# A minibinder against the PDZ domain of a DegP-like protease from Hahella chejuensis

The target is the PDZ domain of the probable periplasmic serine endoprotease DegP-like from Hahella chejuensis. The binder is a minibinder of 68 residues.

Target sequence: LKDTGAVKRGWLGVLIQEVNKDLAESFNLNKPRGALVAQVMKGSPADKAGLQPGDVIVSYNGNEIGLSSELPHLVGRTSPGQKASMKVVRRG

Starting binder sequence: SLAELRRMKAKFSRLLARFNEAMKRGKRLSQRQKQTVAMIRGAVQKNNLPLLQEFGAEFERVLRAVEQ

Modelled complex:
């Protein structure tokens, strides 16, 4: 793949939190699932994509997110520069 | 920092206790207010300082609204 010797993991630039039952109900999710965005790093891919604290990411590149810990792994499998799609539930 | 986390956790634990007491009066919350409460409650439980910092002021406004 790379004669340069390094393969970079994809990076999104968010801190996340688990979505428990209480939080899932408040977002009208059918079950505890997804990753709550706690912080968006300035200048990150998440920031440029318009993610906001309080968003719940429920799908990444067509993969439904159950446990929030799944998101870092899915993001890490994205090549640098590759476009990624997300489904997000926003507050309100 | 750890000191800031401890201070914020203590603050919002006390405010959540006030919130729980105030809600015994049967006040209704909007969906957005419910989301704010759930985020703060979870942040205290999980030591999530960024969430406390981001949504703390909004939670305080929810608390004031339900205490009226």
């Amino acid at each position: 793949l790379k004669d340069t010797g390094a393969v970079k993991r994809g990076w999104l630039g968010v801190l996340i939190q688990e979505v428990n039952k209480d939080l899932a109900e408040s977002f009208n999710l059918n079950k505890p699932r997804g990753a709550l965005v706690a912080q968006v790093m300035k200048g990150s891919p998440a920031d440029k994509a318009g993610l906001q604290p309080g968003d719940v990411i429920v799908s990444y590149n067509g993969n439904e997110i159950g446990l929030s810990s799944e998101l870092p792994h899915l993001v890490g499998r994205t090549s640098p520069g590759q476009k990624a799609s997300m489904k997000v539930v926003r507050r309100g | 920092s750890l000191a800031e986390l401890r201070r914020m956790k203590a603050k919002f634990s006390r405010l959540l206790a006030r919130f729980n007491e105030a809600m015994k009066r049967g006040k209704r919350l909007s969906q957005r207010q419910k989301q704010t409460v759930a985020m703060i409650r979870g942040a205290v439980q999980k030591n999530n300082l960024p969430l406390l910092q981001e949504f703390g002021a909004e939670f305080e406004r929810v608390l004031r609204a339900v205490e009226q």

Every structure and every outcome described here was computed; none was measured in an assay.

## Trial 1: K46Y

K46 sat on the binder's helix 2, where its long chain lay against the target's Q17 and its positive charge paired with the target's E18. The edit put a neutral aromatic ring there. The predicted effect was neutral, with no clear difference from the starting design, so K46 was kept. Y46 still rested on Q17 but had no salt bridge to E18. The larger ring may have made up for the missing charge pair, which would suggest that this position tolerates more than one kind of side chain.

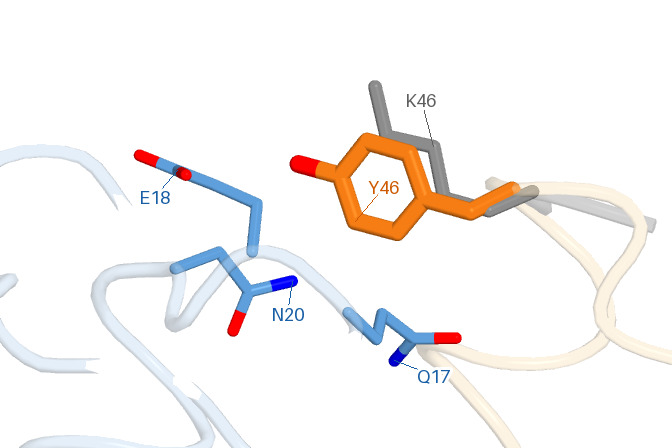
Close-up of K46Y near the target's Q17, E18 and N20, with the old side chain in gray, the new one in orange and the target's residues in blue. The close-ups each come from a single predicted structure, whose polar contacts are dashed; the description keeps to bonds found in a majority of the models.

## Trial 2: Q31Y

Q31, also on helix 2, used its side chain to hydrogen-bond to the backbone of the target's S26. Tyrosine is bulkier and aromatic but can still form hydrogen bonds. The predicted effect was strongly negative, and Q31 stayed. On paper Y31 did more than Q31: it kept the bond to the S26 backbone, added one to the target's N28, and packed against both residues. Elsewhere, K46 lost its packing on Q17. The local contacts don't explain the result; the ring's bulk may have cost more than its new contacts returned.

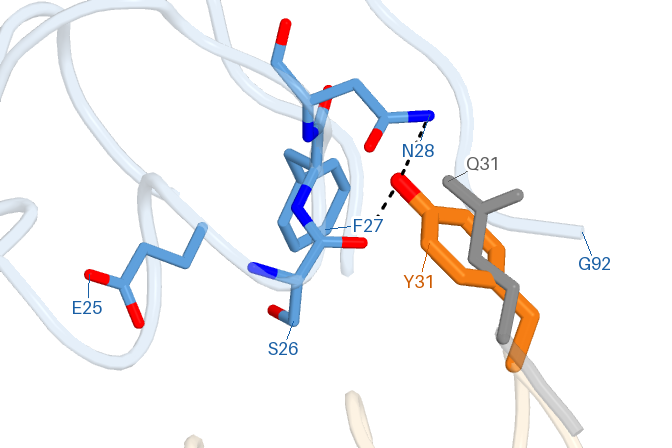
Close-up of Q31Y with the target's E25, S26, F27, N28 and G92.

## Trial 3: F55L

On helix 3, F55 laid its ring against the target's P53, G54 and R91. Leucine is also nonpolar, but it is smaller and has no ring. The predicted effect was strongly negative, and the best design so far kept F55. L55 made only slight contact with R91 and none with P53 or G54. The rest of the interface shifted too: the binder's M39 picked up packing on the target's L23, F27 and G54, while L51 lost its packing on Q17 and L36. Leucine was probably too small to cover the surface that the phenylalanine ring had covered.

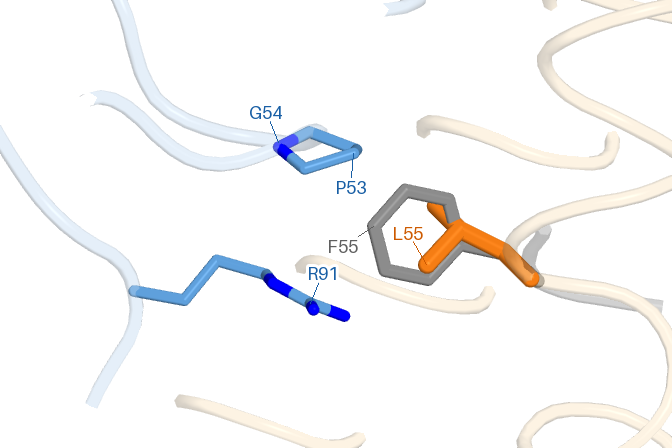
Close-up of F55L beside the target's P53, G54 and R91.

## Trial 4: Q31L

This edit returned to position 31, where Q31 held the backbone of the target's S26 by a side-chain hydrogen bond. Leucine is similar in size to glutamine but cannot form that bond. The predicted effect was negative, plainly though not drastically, and Q31 remained. L31 packed on S26 without any hydrogen bond. Losing the polar group is a likely reason, but Y31 had kept the bond and fared worse still, so position 31 seems to depend on both polarity and modest size.

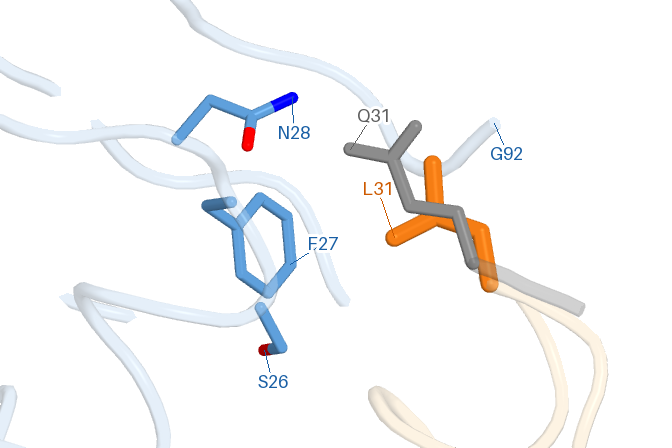
Close-up of Q31L with the target's S26, F27, N28 and G92.

## Trial 5: M39I

M39 sat on helix 2 and packed on the target's L36 and R91. Isoleucine keeps the position nonpolar but is shorter, and it branches close to the backbone. The predicted effect was positive, and I39 was carried forward into a new best design. Its contacts were light, spread thinly over the target's L23, L36, G54 and R91. Since they look weaker than those of methionine, they don't account for the gain. One possibility is that the more compact, less flexible side chain paid a smaller cost on being held in place.

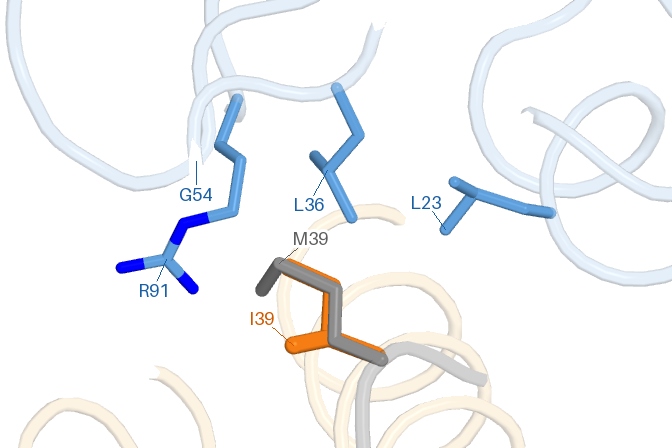
Close-up of M39I among the target's L23, L36, G54 and R91.

## Trial 6: L51W

In the best design so far, now carrying I39, L51 on helix 3 packed on the target's L36 and A38. Tryptophan is still largely nonpolar but far larger. The predicted effect was strongly negative, and L51 was retained. The model did not settle on a dependable placement for this variant, so no new contacts can be read from it. The likeliest reason is size: a space that suited leucine may not have had room for a double ring.

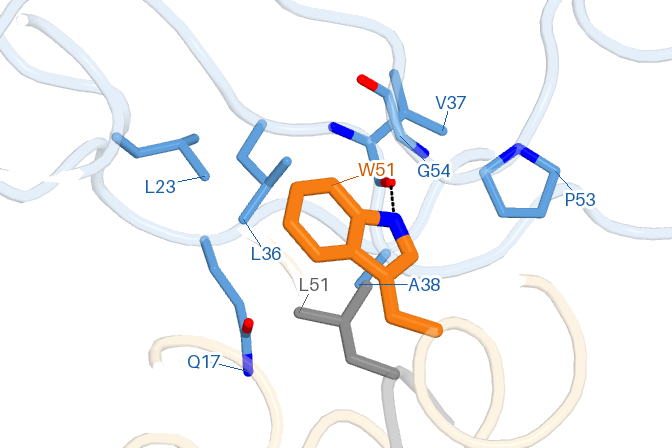
Close-up of L51W with the target's Q17, L23, L36, V37, A38, P53 and G54.

## Trial 7: K34A

K34, on helix 2, lay at the edge of the interface and only grazed the target's S26. Alanine removes most of the side chain along with its positive charge. The predicted effect was strongly negative, and K34 was kept. The binder's placement on the target became uncertain, leaving no reliable contacts to compare. So slight a contact does not explain so large a loss. The missing charge may have mattered in some way that the contacts do not show.

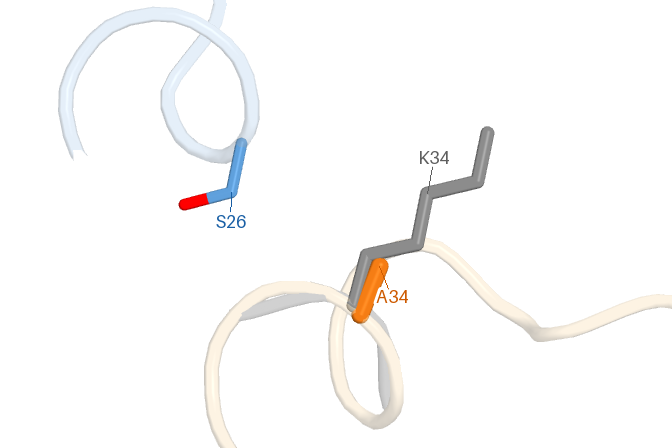
Close-up of K34A near the target's S26, with the variant laid onto the earlier design's pose.

## Trial 8: N48D

N48 sat in the loop between helices 2 and 3, where it both hydrogen-bonded to the target's Q17 and packed on it. Aspartate has nearly the same shape but carries a negative charge. The predicted effect was strongly negative, and N48 stayed in place. D48 kept the hydrogen bond to Q17 but lost the packing. That is a small change for such a large drop. The new charge is the main chemical difference, and it may have been unwelcome in a region where the target already presents the acidic E18.

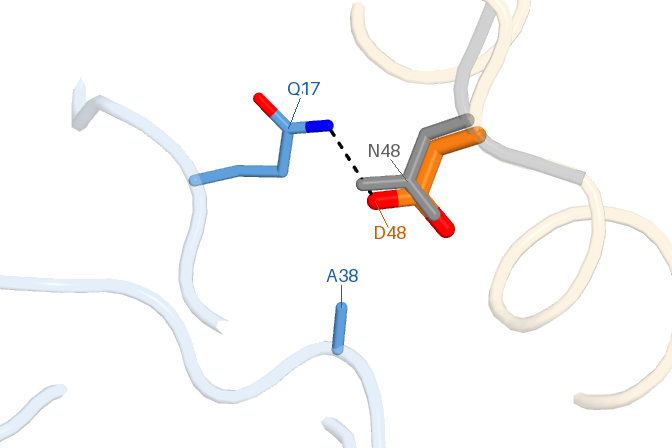
Close-up of N48D with the target's Q17 and A38.

## Trial 9: G42S

G42, on helix 2, has no side chain and came only marginally near the target's Q17. Serine adds a small polar group. The predicted effect was positive, and S42 joined I39 in the best design so far. S42 hydrogen-bonded to Q17 and packed on the target's L23, while the neighboring I39 now packed on L23 as well. A small hydroxyl group probably suited this spot because it could meet the polar Q17 without demanding much room.

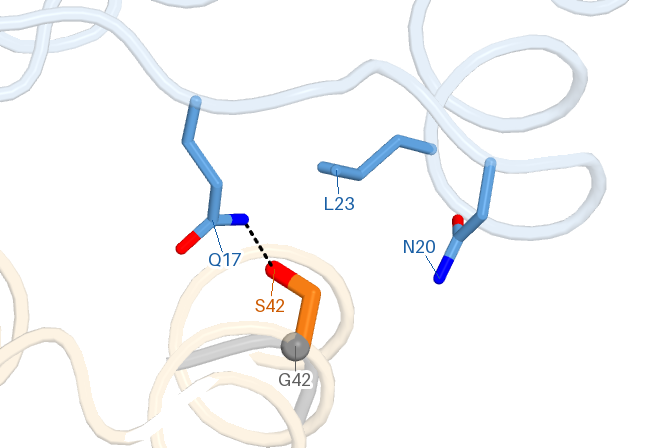
Close-up of G42S with the target's Q17, N20 and L23.

## Trial 10: L51W

The edit from trial 6 was made again, this time in a binder that also carried S42. Here L51 packed on the target's Q17, L36 and A38. The predicted effect was again strongly negative, and L51 was retained. As before, the model gave no trustworthy placement, so W51 had no contacts worth interpreting. The added serine did not change the outcome, which fits the earlier inference that tryptophan is too large for this position.

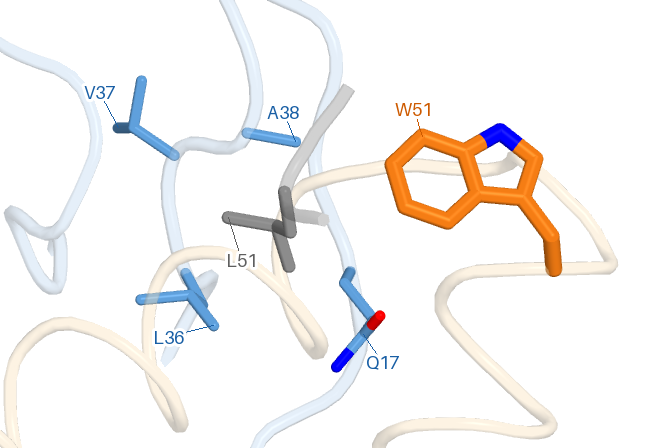
Close-up of L51W near the target's Q17, L36, V37 and A38, with the variant laid onto the earlier design's pose.

## Trial 11: L51Q

L51 still packed on the target's Q17, L36 and A38. Glutamine is close to leucine in length but swaps a nonpolar end for a polar one. The predicted effect was strongly negative, and the leucine was kept. Q51 formed a hydrogen bond to Q17 and packed on A38, but it lost L36. Farther away, the binder's R41 lost its salt bridge with the target's D22, and K46 lost its packing on Q17. A polar group was probably a poor match for the nonpolar L36, and one new hydrogen bond did not compensate.

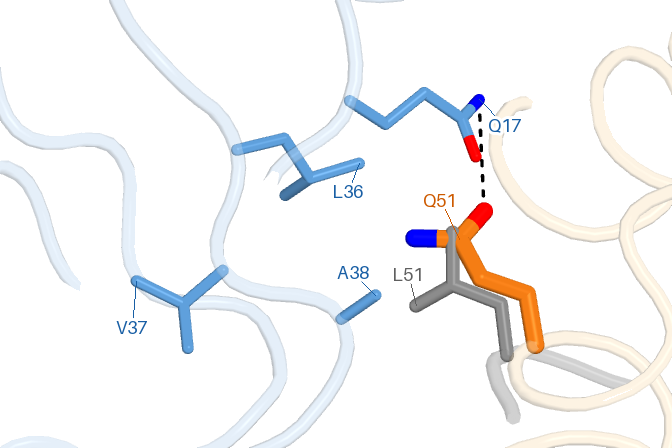
Close-up of L51Q with the target's Q17, L36, V37 and A38.

## Trial 12: Q35K

Q35, on helix 2, made side-chain hydrogen bonds to the backbone of the target's S26 and G92, and packed on S26, F27 and R91. Lysine is longer and positively charged. The predicted effect was strongly negative, and Q35 stayed. K35 kept all the packing but neither hydrogen bond. The binder's R32 now packed on R91, while Q31 lost its bond to the S26 backbone, I39 its packing on L23, and N48 its packing on Q17. Placing another positive charge beside the target's R91 was probably unfavorable.

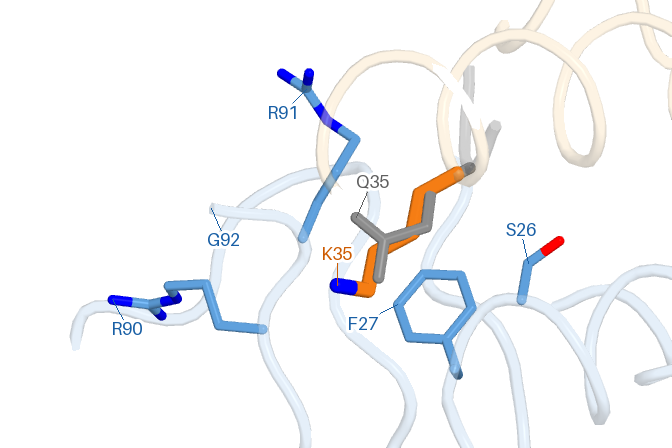
Close-up of Q35K with the target's S26, F27, R90, R91 and G92.

## Trial 13: F55Y

F55 packed on the target's P53, G54 and R91. Tyrosine keeps the ring and adds a hydroxyl group. The predicted effect was strongly negative, and F55 was kept. Y55 held all three packing contacts and gained hydrogen bonds to the backbone of P53 and G54, while L51 lost its packing on Q17. Judged by contacts alone, the edit should have done well, so they do not explain the result. The extra polar group may have been costly to bury.

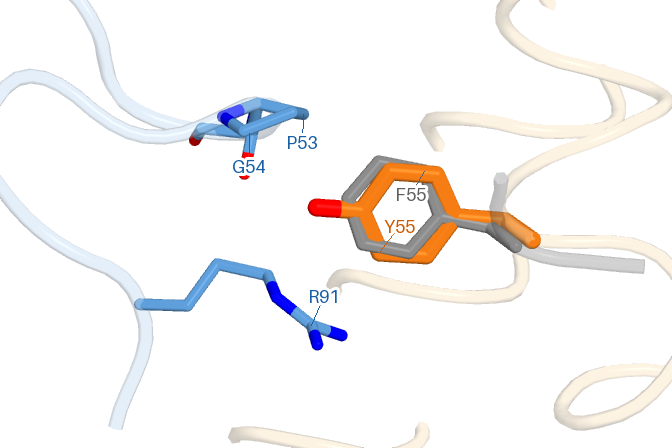
Close-up of F55Y with the target's P53, G54 and R91.

## Trial 14: S42Y

S42, carried forward from trial 9, hydrogen-bonded to the target's Q17 and packed on L23. Tyrosine retains a hydroxyl group but places it on a large ring. The predicted effect was strongly negative, and S42 remained. Y42 kept a hydrogen bond to Q17 and packed on the target's Q17, E18, L23 and L36. In exchange, N48 lost its hydrogen bond to Q17 and L51 its packing there. The ring was probably too bulky, gaining contacts of its own at its neighbors' expense.

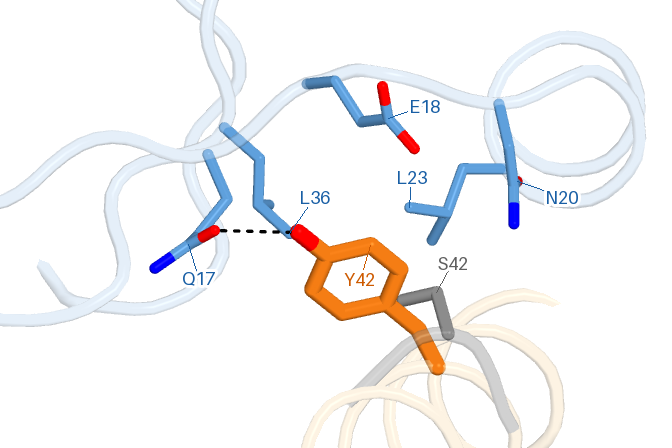
Close-up of S42Y with the target's Q17, E18, N20, L23 and L36.

## Trial 15: E58Y

E58, on helix 3, formed a salt bridge with the target's R91. Tyrosine is aromatic and uncharged. The predicted effect was strongly negative, and E58 was kept. The model could not place this variant on the target with any confidence, so nothing can be said about contacts at Y58. The likely reason is the loss of the negative charge that had faced the positive R91.

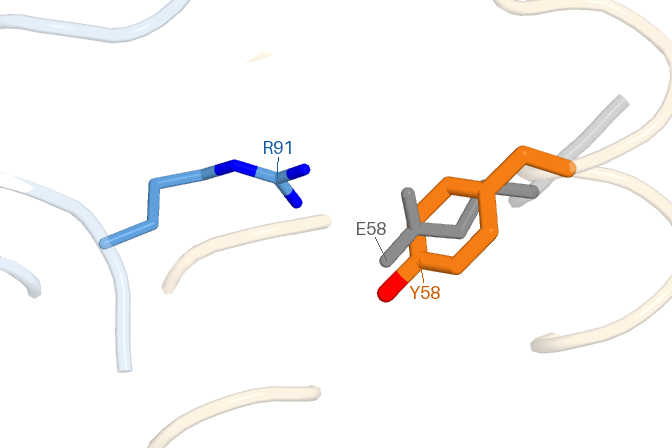
Close-up of E58Y near the target's R91, with the variant laid onto the earlier design's pose.

## Trial 16: F55H

F55 again packed on the target's P53, G54 and R91. Histidine keeps an aromatic ring, though a smaller and more polar one. The predicted effect was strongly negative, and F55 stayed. No reliable placement emerged, so H55 offers no contacts to interpret. The ring's polarity is a plausible reason, in keeping with the result for Y55, while L55 had suggested that being nonpolar is not enough without the ring.

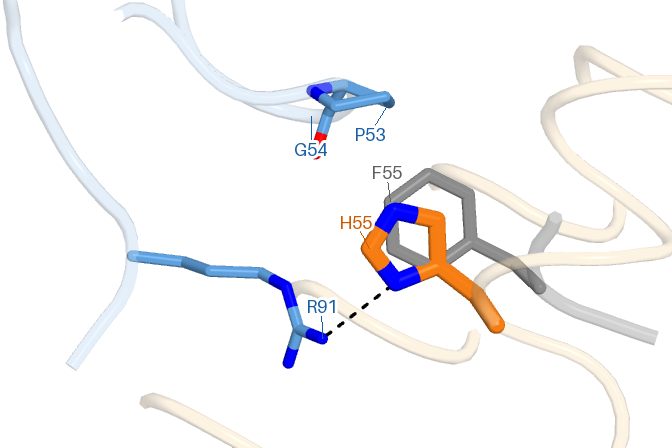
Close-up of F55H with the target's P53, G54 and R91.

## Trial 17: L51P

L51 packed on the target's Q17, L36 and A38. Proline is nonpolar but more compact, and its ring restricts the backbone. The predicted effect was strongly negative, and L51 was kept. P51 still packed on Q17 and A38 but no longer on L36. I39 gained packing on L36 and a backbone hydrogen bond to Q17, and the backbone of P50 bonded to the target's Q39. Against that, S42 lost its packing on L23, K46 its packing on Q17, and N48 its hydrogen bond to Q17. Proline's rigid shape probably disturbed how this part of the binder sat.

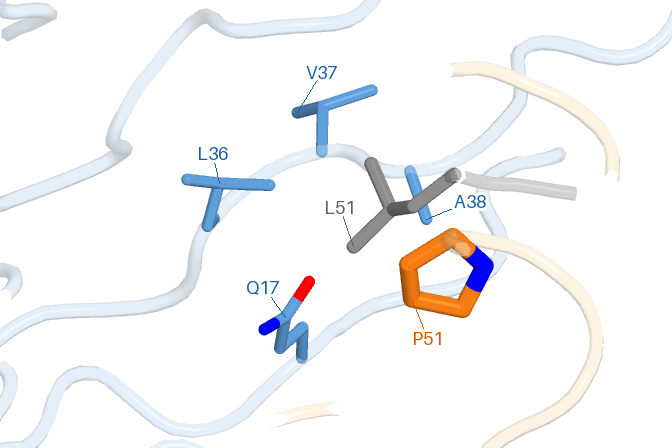
Close-up of L51P with the target's Q17, L36, V37 and A38.

The best design overall was the starting binder with M39I + G42S. Against the start, its predicted improvement was large.

Final binder sequence: SLAELRRMKAKFSRLLARFNEAMKRGKRLSQRQKQTVAIIRSAVQKNNLPLLQEFGAEFERVLRAVEQ

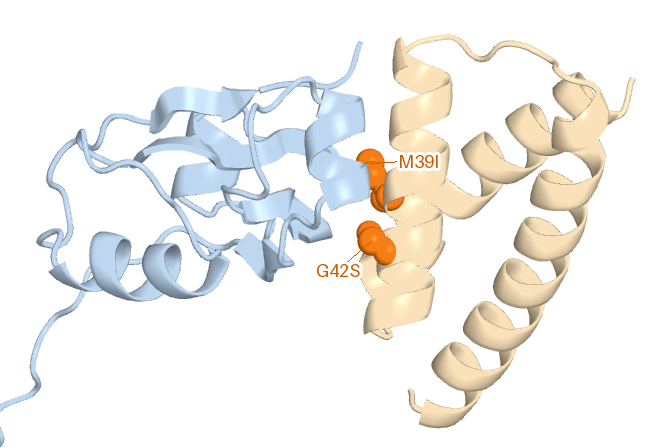
The whole final complex, with the target in pale blue, the binder in pale orange, and the side chains that differ from the start, I39 and S42, as orange spheres.

## What this target wants from a binder

The predictions favor a binder that presents two helices and the loop between them, each meeting a different part of the target. On helix 3, position 55 wants a nonpolar aromatic ring against the target's P53, G54 and R91: leucine, tyrosine and histidine all fared far worse than phenylalanine. Position 51 wants a leucine-sized nonpolar side chain over Q17, L36 and A38; tryptophan, glutamine and proline each failed to replace it. Position 58 favors a negative charge facing R91, though only tyrosine was tried in its place.

On helix 2, positions 31 and 35 favor glutamine, whose side chain can hydrogen-bond to the target's backbone around S26 and, from position 35, G92. Extra bulk at 31 and a positive charge at 35 are best avoided. Position 39 favors isoleucine over methionine, for reasons the contacts leave open. Position 42 favors a small polar side chain that reaches Q17; serine improved on glycine, while tyrosine was far too much. Position 46 is more forgiving, since lysine and tyrosine came out about equal. K34 is worth keeping even though its role is unclear.

In the loop, position 48 favors neutral asparagine against Q17 over its charged counterpart.

The broader lesson is that more contacts did not mean a better prediction. Y31, Y42 and Y55 all gained interactions at their own positions and still fared far worse. Here the predictions favor small, well-matched changes that leave neighboring contacts intact.